Biochemist: The target is an SCP domain-containing protein from Paenibacillaceae.

Target sequence: MKQRISSIRRVKSSLSKGIKTKRSSGTKRVGKSRIHIRQANAFELQVFRLVNEERTSRGIAALTLNTRLTDLAVLKSRDMRDNNYFSHTSPTYGTPSQMLDRFGVEWRAYAENIAAGQATPEAVMRTWMNSTGHRANILDPRFTDIGVGYVGGTATSQYQHYWTQLFIQKP

Starting binder: MKKERLVRPSAELTVRDKAEFEKAAAKSKAGAKELLDNGGILTLEEDEEEEPYIIRWEQPPYREEE

Backbone model:
């Protein structure tokens, strides 16, 4: 494709109403019950480790892997795969801030890096670190927590690999 | 046959503080040459009255050998 589309845009956001999310405690079994935290898969853990290698090698504080953010990052990756879109705005969850607000995550600042197609943690991290905007999110010293979500493709998905990083600065 | 993979990255930063937004926006504009040369889009979303403020980096899909 020879078409060059480049611009810097200043736009007004019009979304002012939050979606009220009812969050009850999960199902809890008395006595032996556990709230099971989804353990990140090997790809998600490797992305997390690579992020912290990039940060600590530059003297930037390591991030804490946040299981709630990881769950949301997986939901985002799955949403992009299953609804065949690639955008920070979800037809299911809205903008990333709306998603965080809906699921009760408090934040002062947040960032989202997404990618589709890269087949390994090393490949996606190389892509992100070679991009000024993505690298700036990964190396931003204001963030304290990260979630990483990976889903593999399906027979009908546009890509065979979907990746999401969510970063927050806690209030 | 899959000798190449179509890949696509995108990044978004959202902040609540206008001063932090303007600093990040200026830095993003200064660093955007390669993005714009490759047909990408830098978006700076703001509302004079309310947060949040958003900076978004978007590239078209491209092929990468894997």
């Amino acid at each position: 494709m020879k078409q060059r589309i480049s611009s810097i845009r200043r736009v007004k956001s019009s979304l002012s109403k939050g979606i009220k999310t009812k969050r009850s405690s999960g199902t809890k079994r008395v006595g032996k019950s556990r709230i099971h935290i989804r353990q990140a898969n090997a790809f998600e853990l490797q992305v997390f480790r690579l992020v912290n290698e990039e940060r600590t090698s530059r003297g930037i504080a390591a991030l804490t892997l946040n299981t709630r953010l990881t769950d949301l990052a997986v939901l985002k990756s799955r949403d992009m795969r299953d609804n065949n879109y690639f955008s920070h705005t979800s037809p299911t969850y809205g903008t990333p801030s709306q998603m965080l607000d809906r699921f009760g995550v408090e934040w002062r600042a947040y960032a989202e890096n997404i990618a589709a197609g890269q087949a390994t943690p090393e490949a996606v991290m190389r892509t992100w670190m070679n991009s000024t905007g993505h690298r700036a999110n990964i190396l931003d010293p204001r963030f304290t927590d990260i979630g990483v979500g990976y889903v593999g493709g399906t027979a009908t998905s546009q890509y065979q690999h979907y990746w999401t990083q969510l970063f927050i600065q806690k209030p | 046959m899959k000798k190449e993979r179509l890949v696509r990255p995108s990044a978004e930063l959202t902040v609540r503080d206008k001063a932090e937004f303007e600093k990040a926006a200026a830095k993003s504009k200064a660093g955007a040459k390669e993005l714009l040369d490759n047909g990408g889009i830098l978006t700076l979303e703001e509302d004079e009255e309310e947060e949040p403020y958003i900076i978004r980096w978007e590239q078209p899909p491209y092929r990468e050998e894997e």

Structural biologist: Every structure and outcome here comes from computation, not from measurement.

Biochemist: Would you expect W57Y to destabilise the complex?

Structural biologist: Yes, it is likely destabilised, and severely. W57, on the binder's third strand, rests against target T132 and G133. With tyrosine, no reliable binding arrangement emerges. Glycine leaves backbone exposed, which a broad indole may cover better than a smaller ring. The starting design remains the template.

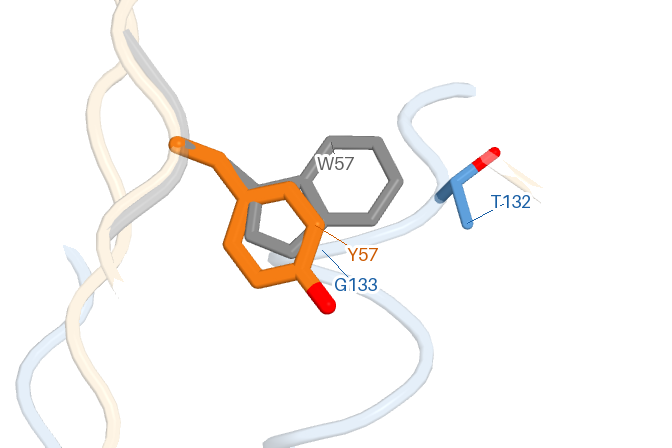
W57Y beside target T132 and G133, with the old side chain gray, the new one orange and target residues blue. In every panel, a dashed line is a polar contact in that particular model; some don't hold up in repeat predictions, and the text doesn't count them.

Biochemist: Is E22D a gain or a loss for binding?

Structural biologist: Seemingly neither; the prediction is a wash. Helical E22 forms a salt bridge with target R10, which the shorter aspartate doesn't hold. Binder K29 also loses its packing on target I8 and its proximity to the like-charged R10, so losses and relief may cancel. The template keeps E22.

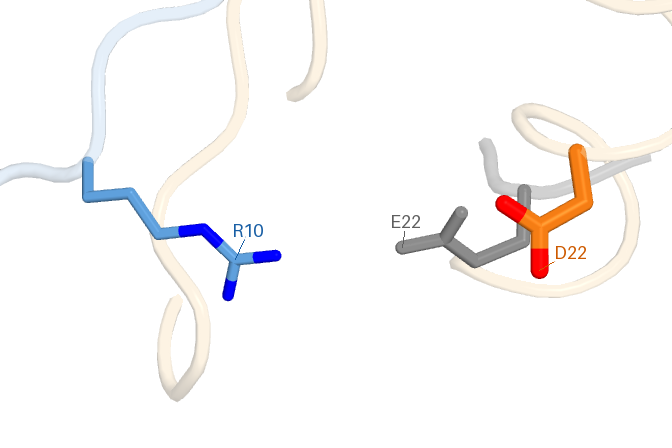
E22D with target R10.

Biochemist: What happens to binding with R8F?

Structural biologist: It likely drops sharply. R8, on the binder's first strand, lies against target F86 and pairs its backbone with A116. Phenylalanine might seem a natural partner for F86, but the complex can't be modelled with confidence. Perhaps the site needs a flexible chain with a polar tip.

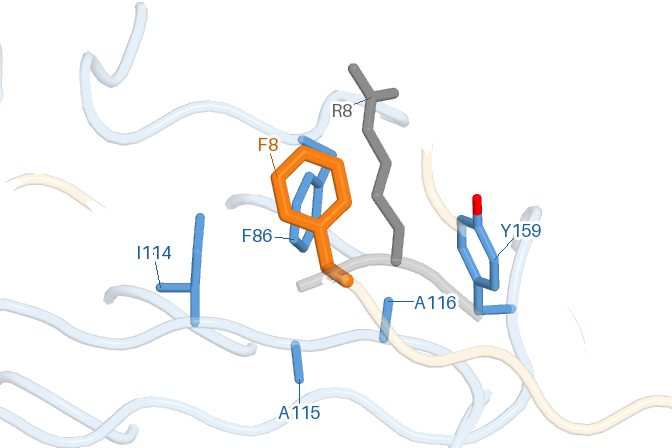
R8F overlaid on the template's pose, with target F86, I114, A115, A116 and Y159.

Biochemist: Would you class G39S as affinity-enhancing, affinity-reducing or neutral?

Structural biologist: Strongly affinity-reducing, by prediction. G39 sits in the loop before the second strand and only grazes target R4 and I5, yet serine leaves the binder's placement uncertain. The turn may need backbone angles that suit glycine alone.

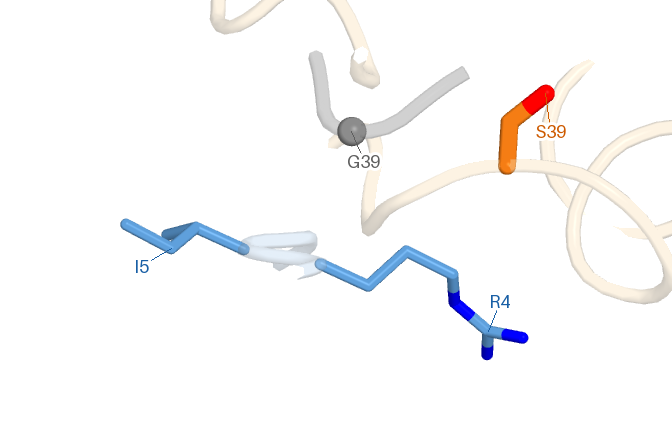
G39S overlaid on the template's pose, near target R4 and I5.

Biochemist: Is the L36M version a better binder than the template?

Structural biologist: No, they're predicted to be on par. Helical L36 packs against target S6, S7 and I8, while methionine keeps only S7. Binder K29 loses I8 too, but binder E64 gains a salt bridge to target R126, which may compensate. Leucine stays.

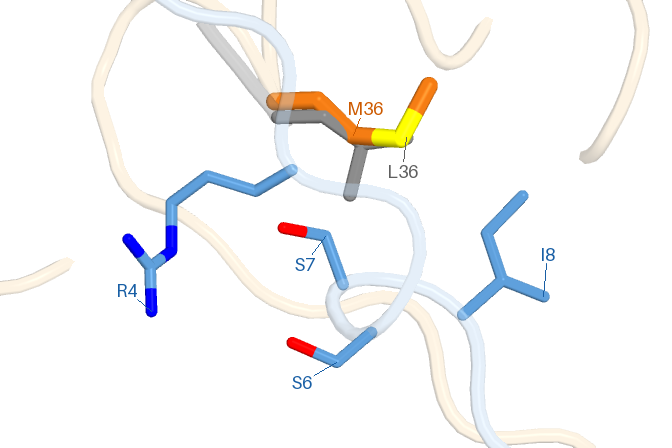
L36M with target R4, S6, S7 and I8.

Biochemist: Should I expect I41K to destabilise the complex?

Structural biologist: Yes, the predicted destabilisation is large. I41, on the second strand, lightly brushes target I5, S7 and R9. Lysine finds no lasting partner, the binder shifts, and its E22 loses the bridge to target R10. A positive charge probably sits badly beside this arginine-rich stretch, and isoleucine also favors strands.

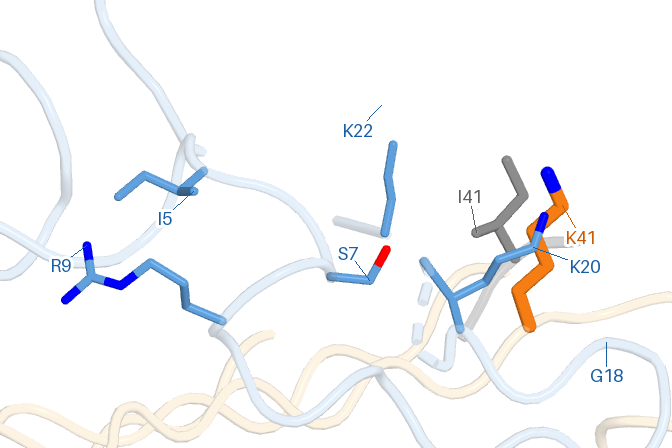
I41K with target I5, S7, R9, G18, K20 and K22.

Biochemist: Does E20Q come out as a gain or a loss?

Structural biologist: Seemingly a heavy loss in predicted binding. E20, in the helix, forms a salt bridge with target R142, and the glutamine design has no dependable docked position. Since the side chains are similar in size, the charge is probably what matters.

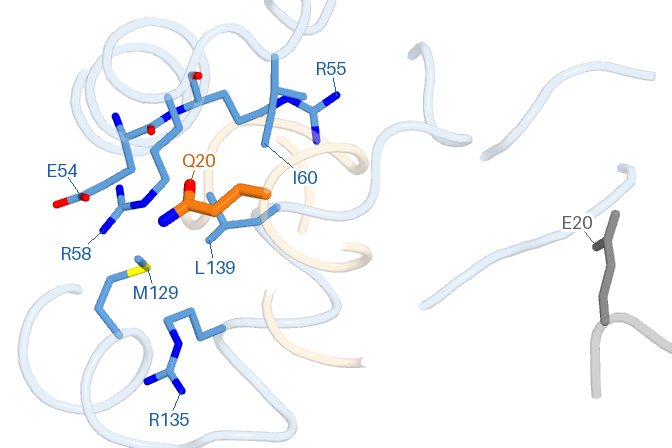
E20Q overlaid on the template's pose, with target E54, R55, R58, I60, M129, R135 and L139.

Biochemist: What does E12I do to binding?

Structural biologist: It likely falls steeply. E12, on the first strand, packs against target H88 and P96, hydrogen-bonds to Y110, and makes backbone bonds to E112 and N137. Isoleucine keeps the backbone bonds and packing, and adds packing on E112, but loses the Y110 bond. Other contacts come and go, including the loss of binder R56 against target H88. A branched, nonpolar side chain may fit poorly among these polar neighbours.

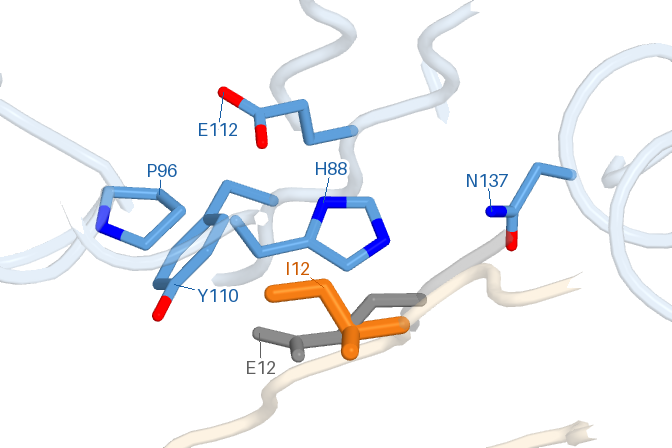
E12I with target H88, P96, Y110, E112 and N137.

Biochemist: How would you classify F21M for affinity?

Structural biologist: As markedly affinity-reducing in the prediction. Helical F21 hardly meets the target, just skimming R10, yet methionine yields no trustworthy complex. The contacts don't explain that, though the ring may support the binder's own fold.

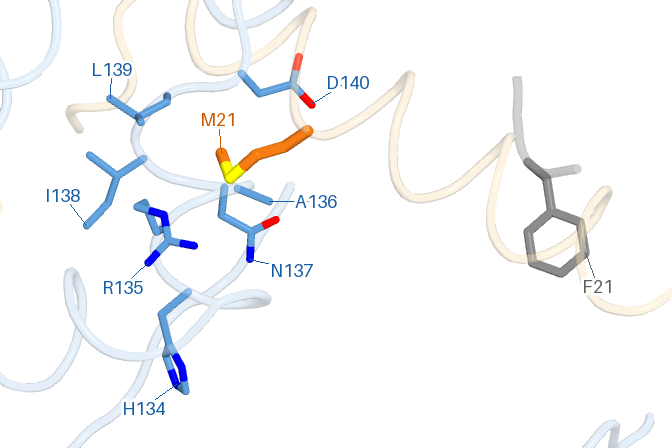
F21M overlaid on the template's pose, with target residues H134 through D140.

Biochemist: Does the E12Q version bind better than the template?

Structural biologist: Yes, it's predicted to be a far better binder. Glutamine keeps the packing on target H88 and the backbone bonds to E112 and N137, while giving up P96 and the Y110 bond. So new contacts don't explain the gain. Removing a negative charge near target E112 may help, but isoleucine does that too, so I infer that the side chain must also stay polar or unbranched near the backbone. This design becomes the template.

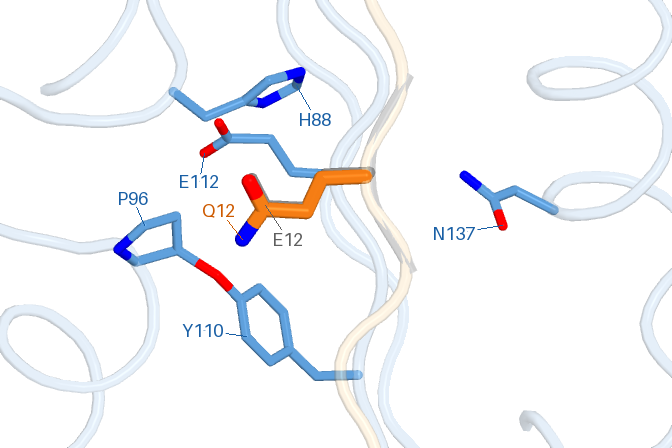
E12Q with target H88, P96, Y110, E112 and N137.

Biochemist: On that template, would L6E destabilise the complex?

Structural biologist: Yes, it is likely destabilised. L6, in the loop before the first strand, now sits at the fringe of target A116, G117 and Y159. Glutamate packs against Y159, but has no positive partner there, so shielding its charge from water may cost more than the contact returns.

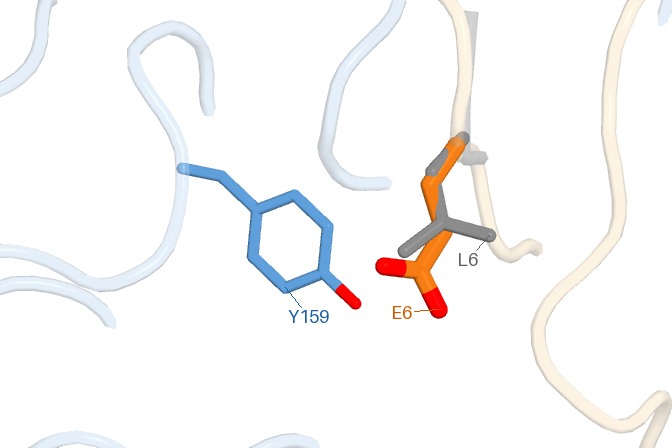
L6E with target Y159.

Biochemist: Is E34D a gain or a loss, in your view?

Structural biologist: Seemingly a loss, as modelled. Helical E34 makes glancing contact with target N130, and aspartate makes nothing persistent. That is little to lose, so aspartate's weaker preference for helices may contribute.

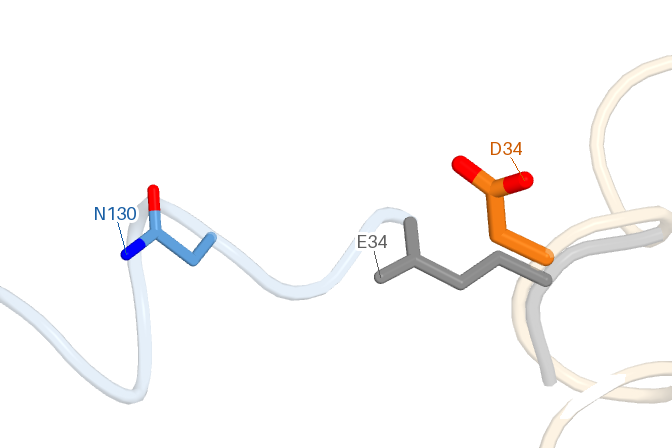
E34D with target N130.

Biochemist: Where does binding go with E66G?

Structural biologist: It likely goes down. E66 ends the binder's tail, just within reach of target R126. Glycine has no stable contact, and binder E64 loses a hydrogen bond to target T127. The acidic side chain may help hold the tail near the arginine.

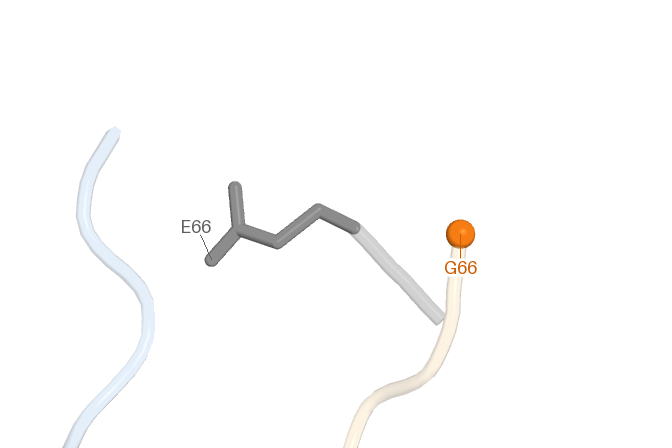
E66G, with the earlier binder overlaid on the new pose and no target residue close enough to draw.

Biochemist: Is L44R affinity-enhancing, affinity-reducing or neutral?

Structural biologist: Affinity-reducing, and the predicted effect is large. L44, on the second strand, pairs its backbone with target R9 and V11 and packs against R10. With arginine, the binder has no convincing placement. Repulsion from the target's arginines could disrupt that strand pairing.

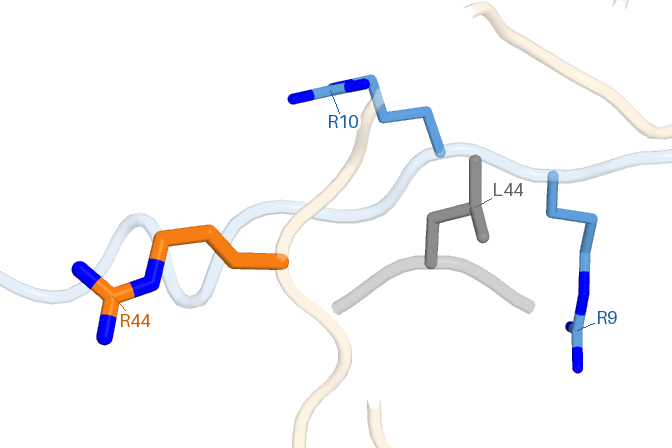
L44R overlaid on the template's pose, with target R9 and R10.

Biochemist: Would the G31L version outdo the template?

Structural biologist: No, it's predicted to be a much poorer binder. G31 lies in the helix, only just touching target T132, and leucine leaves the docking unresolved. There may be no room for a bulky side chain, either against the target or within the binder.

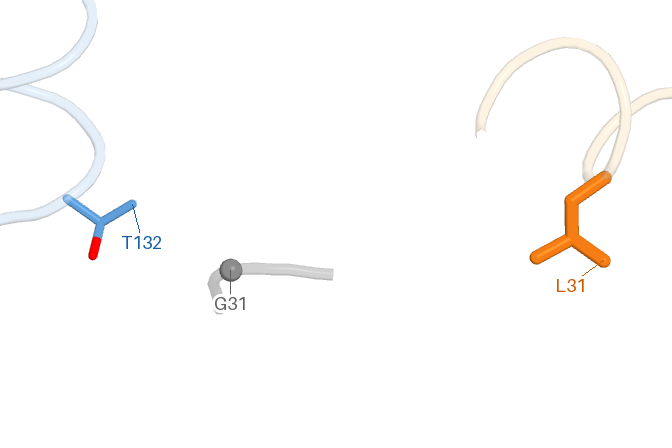
G31L overlaid on the template's pose, with target T132.

Biochemist: Do you expect L13F to destabilise the complex?

Structural biologist: No, stability likely stays about the same. L13, on the first strand, loosely borders target Y110, A111, N137, R142 and F143. Phenylalanine packs against R142 and F143, so the ring apparently fits, but the closer contact brings no clear benefit. The template keeps leucine.

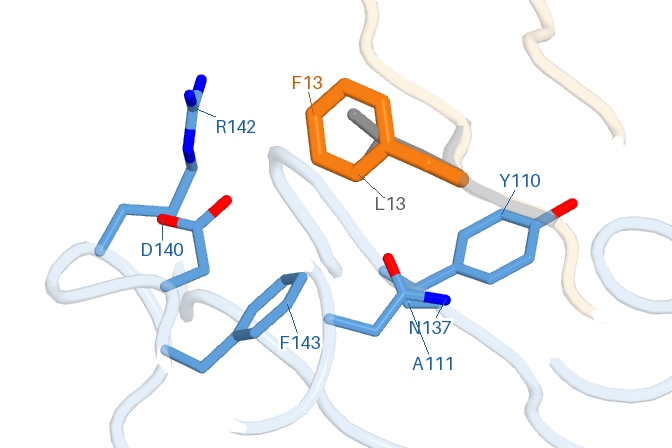
L13F with target Y110, A111, N137, D140, R142 and F143.

Biochemist: Would you call E66Q a gain or a loss?

Structural biologist: A predicted loss. As with glycine, the faint contact with target R126 goes, along with binder E64's bond to target T127. Glutamine preserves the size, so the two edits together point to the negative charge as the useful feature.

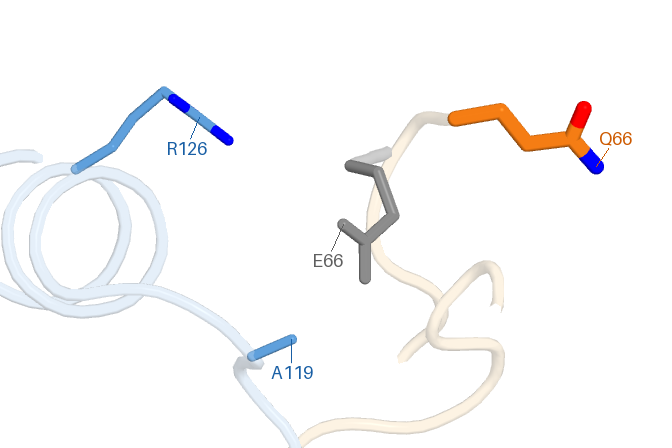
E66Q with target A119 and R126.

Biochemist: What happens to binding in the P9D design?

Structural biologist: It likely goes up. P9, on the first strand, packs against target T127 and H134. Aspartate keeps both and adds A115. Replacing proline may let the strand settle more naturally, and a carboxylate could suit the threonine and histidine, although no new hydrogen bond appears. This edit is carried forward.

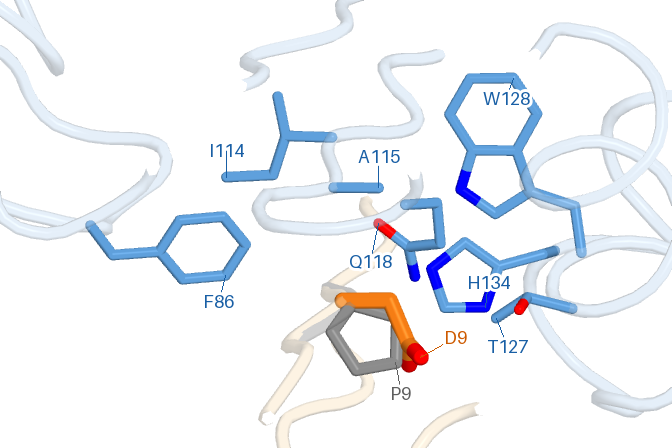
P9D with target F86, I114, A115, Q118, T127, W128 and H134.

Biochemist: Which design is best overall?

Structural biologist: The one carrying P9D + E12Q. It is predicted to bind far better than the starting design, with a confidently modelled interface.

Its sequence: MKKERLVRDSAQLTVRDKAEFEKAAAKSKAGAKELLDNGGILTLEEDEEEEPYIIRWEQPPYREEE

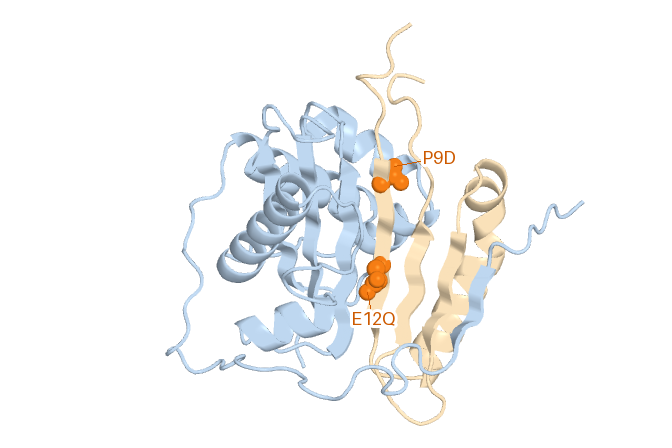
The final complex, with the target pale blue, the binder pale orange and the side chains at positions 9 and 12 as orange spheres.

Biochemist: So what does this target want from a binder?

Structural biologist: The predictions favor backbone pairing along two stretches. Binder R8, S10, Q12 and T14 pair with target A116, I114, E112 and Y110, while binder L42, L44 and E46 pair with the target's basic segment from S7 to S13.

On the first strand, they favor arginine over phenylalanine at 8, aspartate over proline at 9, and neutral, polar glutamine at 12. On the second, they favor hydrophobic side chains at 41 and 44. Glutamate is preferred at 20, where it bridges to target R108 and R142 in the final design, and at 66. Tryptophan at 57, phenylalanine at 21, leucine at 6, glutamate at 34 and glycine at 31 and 39 all look worth keeping. Positions 13, 22 and 36 tolerate the conservative edits tried.

They argue against positive charges beside the target's basic segment, neutralising E20 or E66, putting isoleucine at 12, and enlarging those glycines. They also caution against judging by contacts alone: a residue that scarcely meets the target can matter greatly, and extra packing need not improve predicted binding.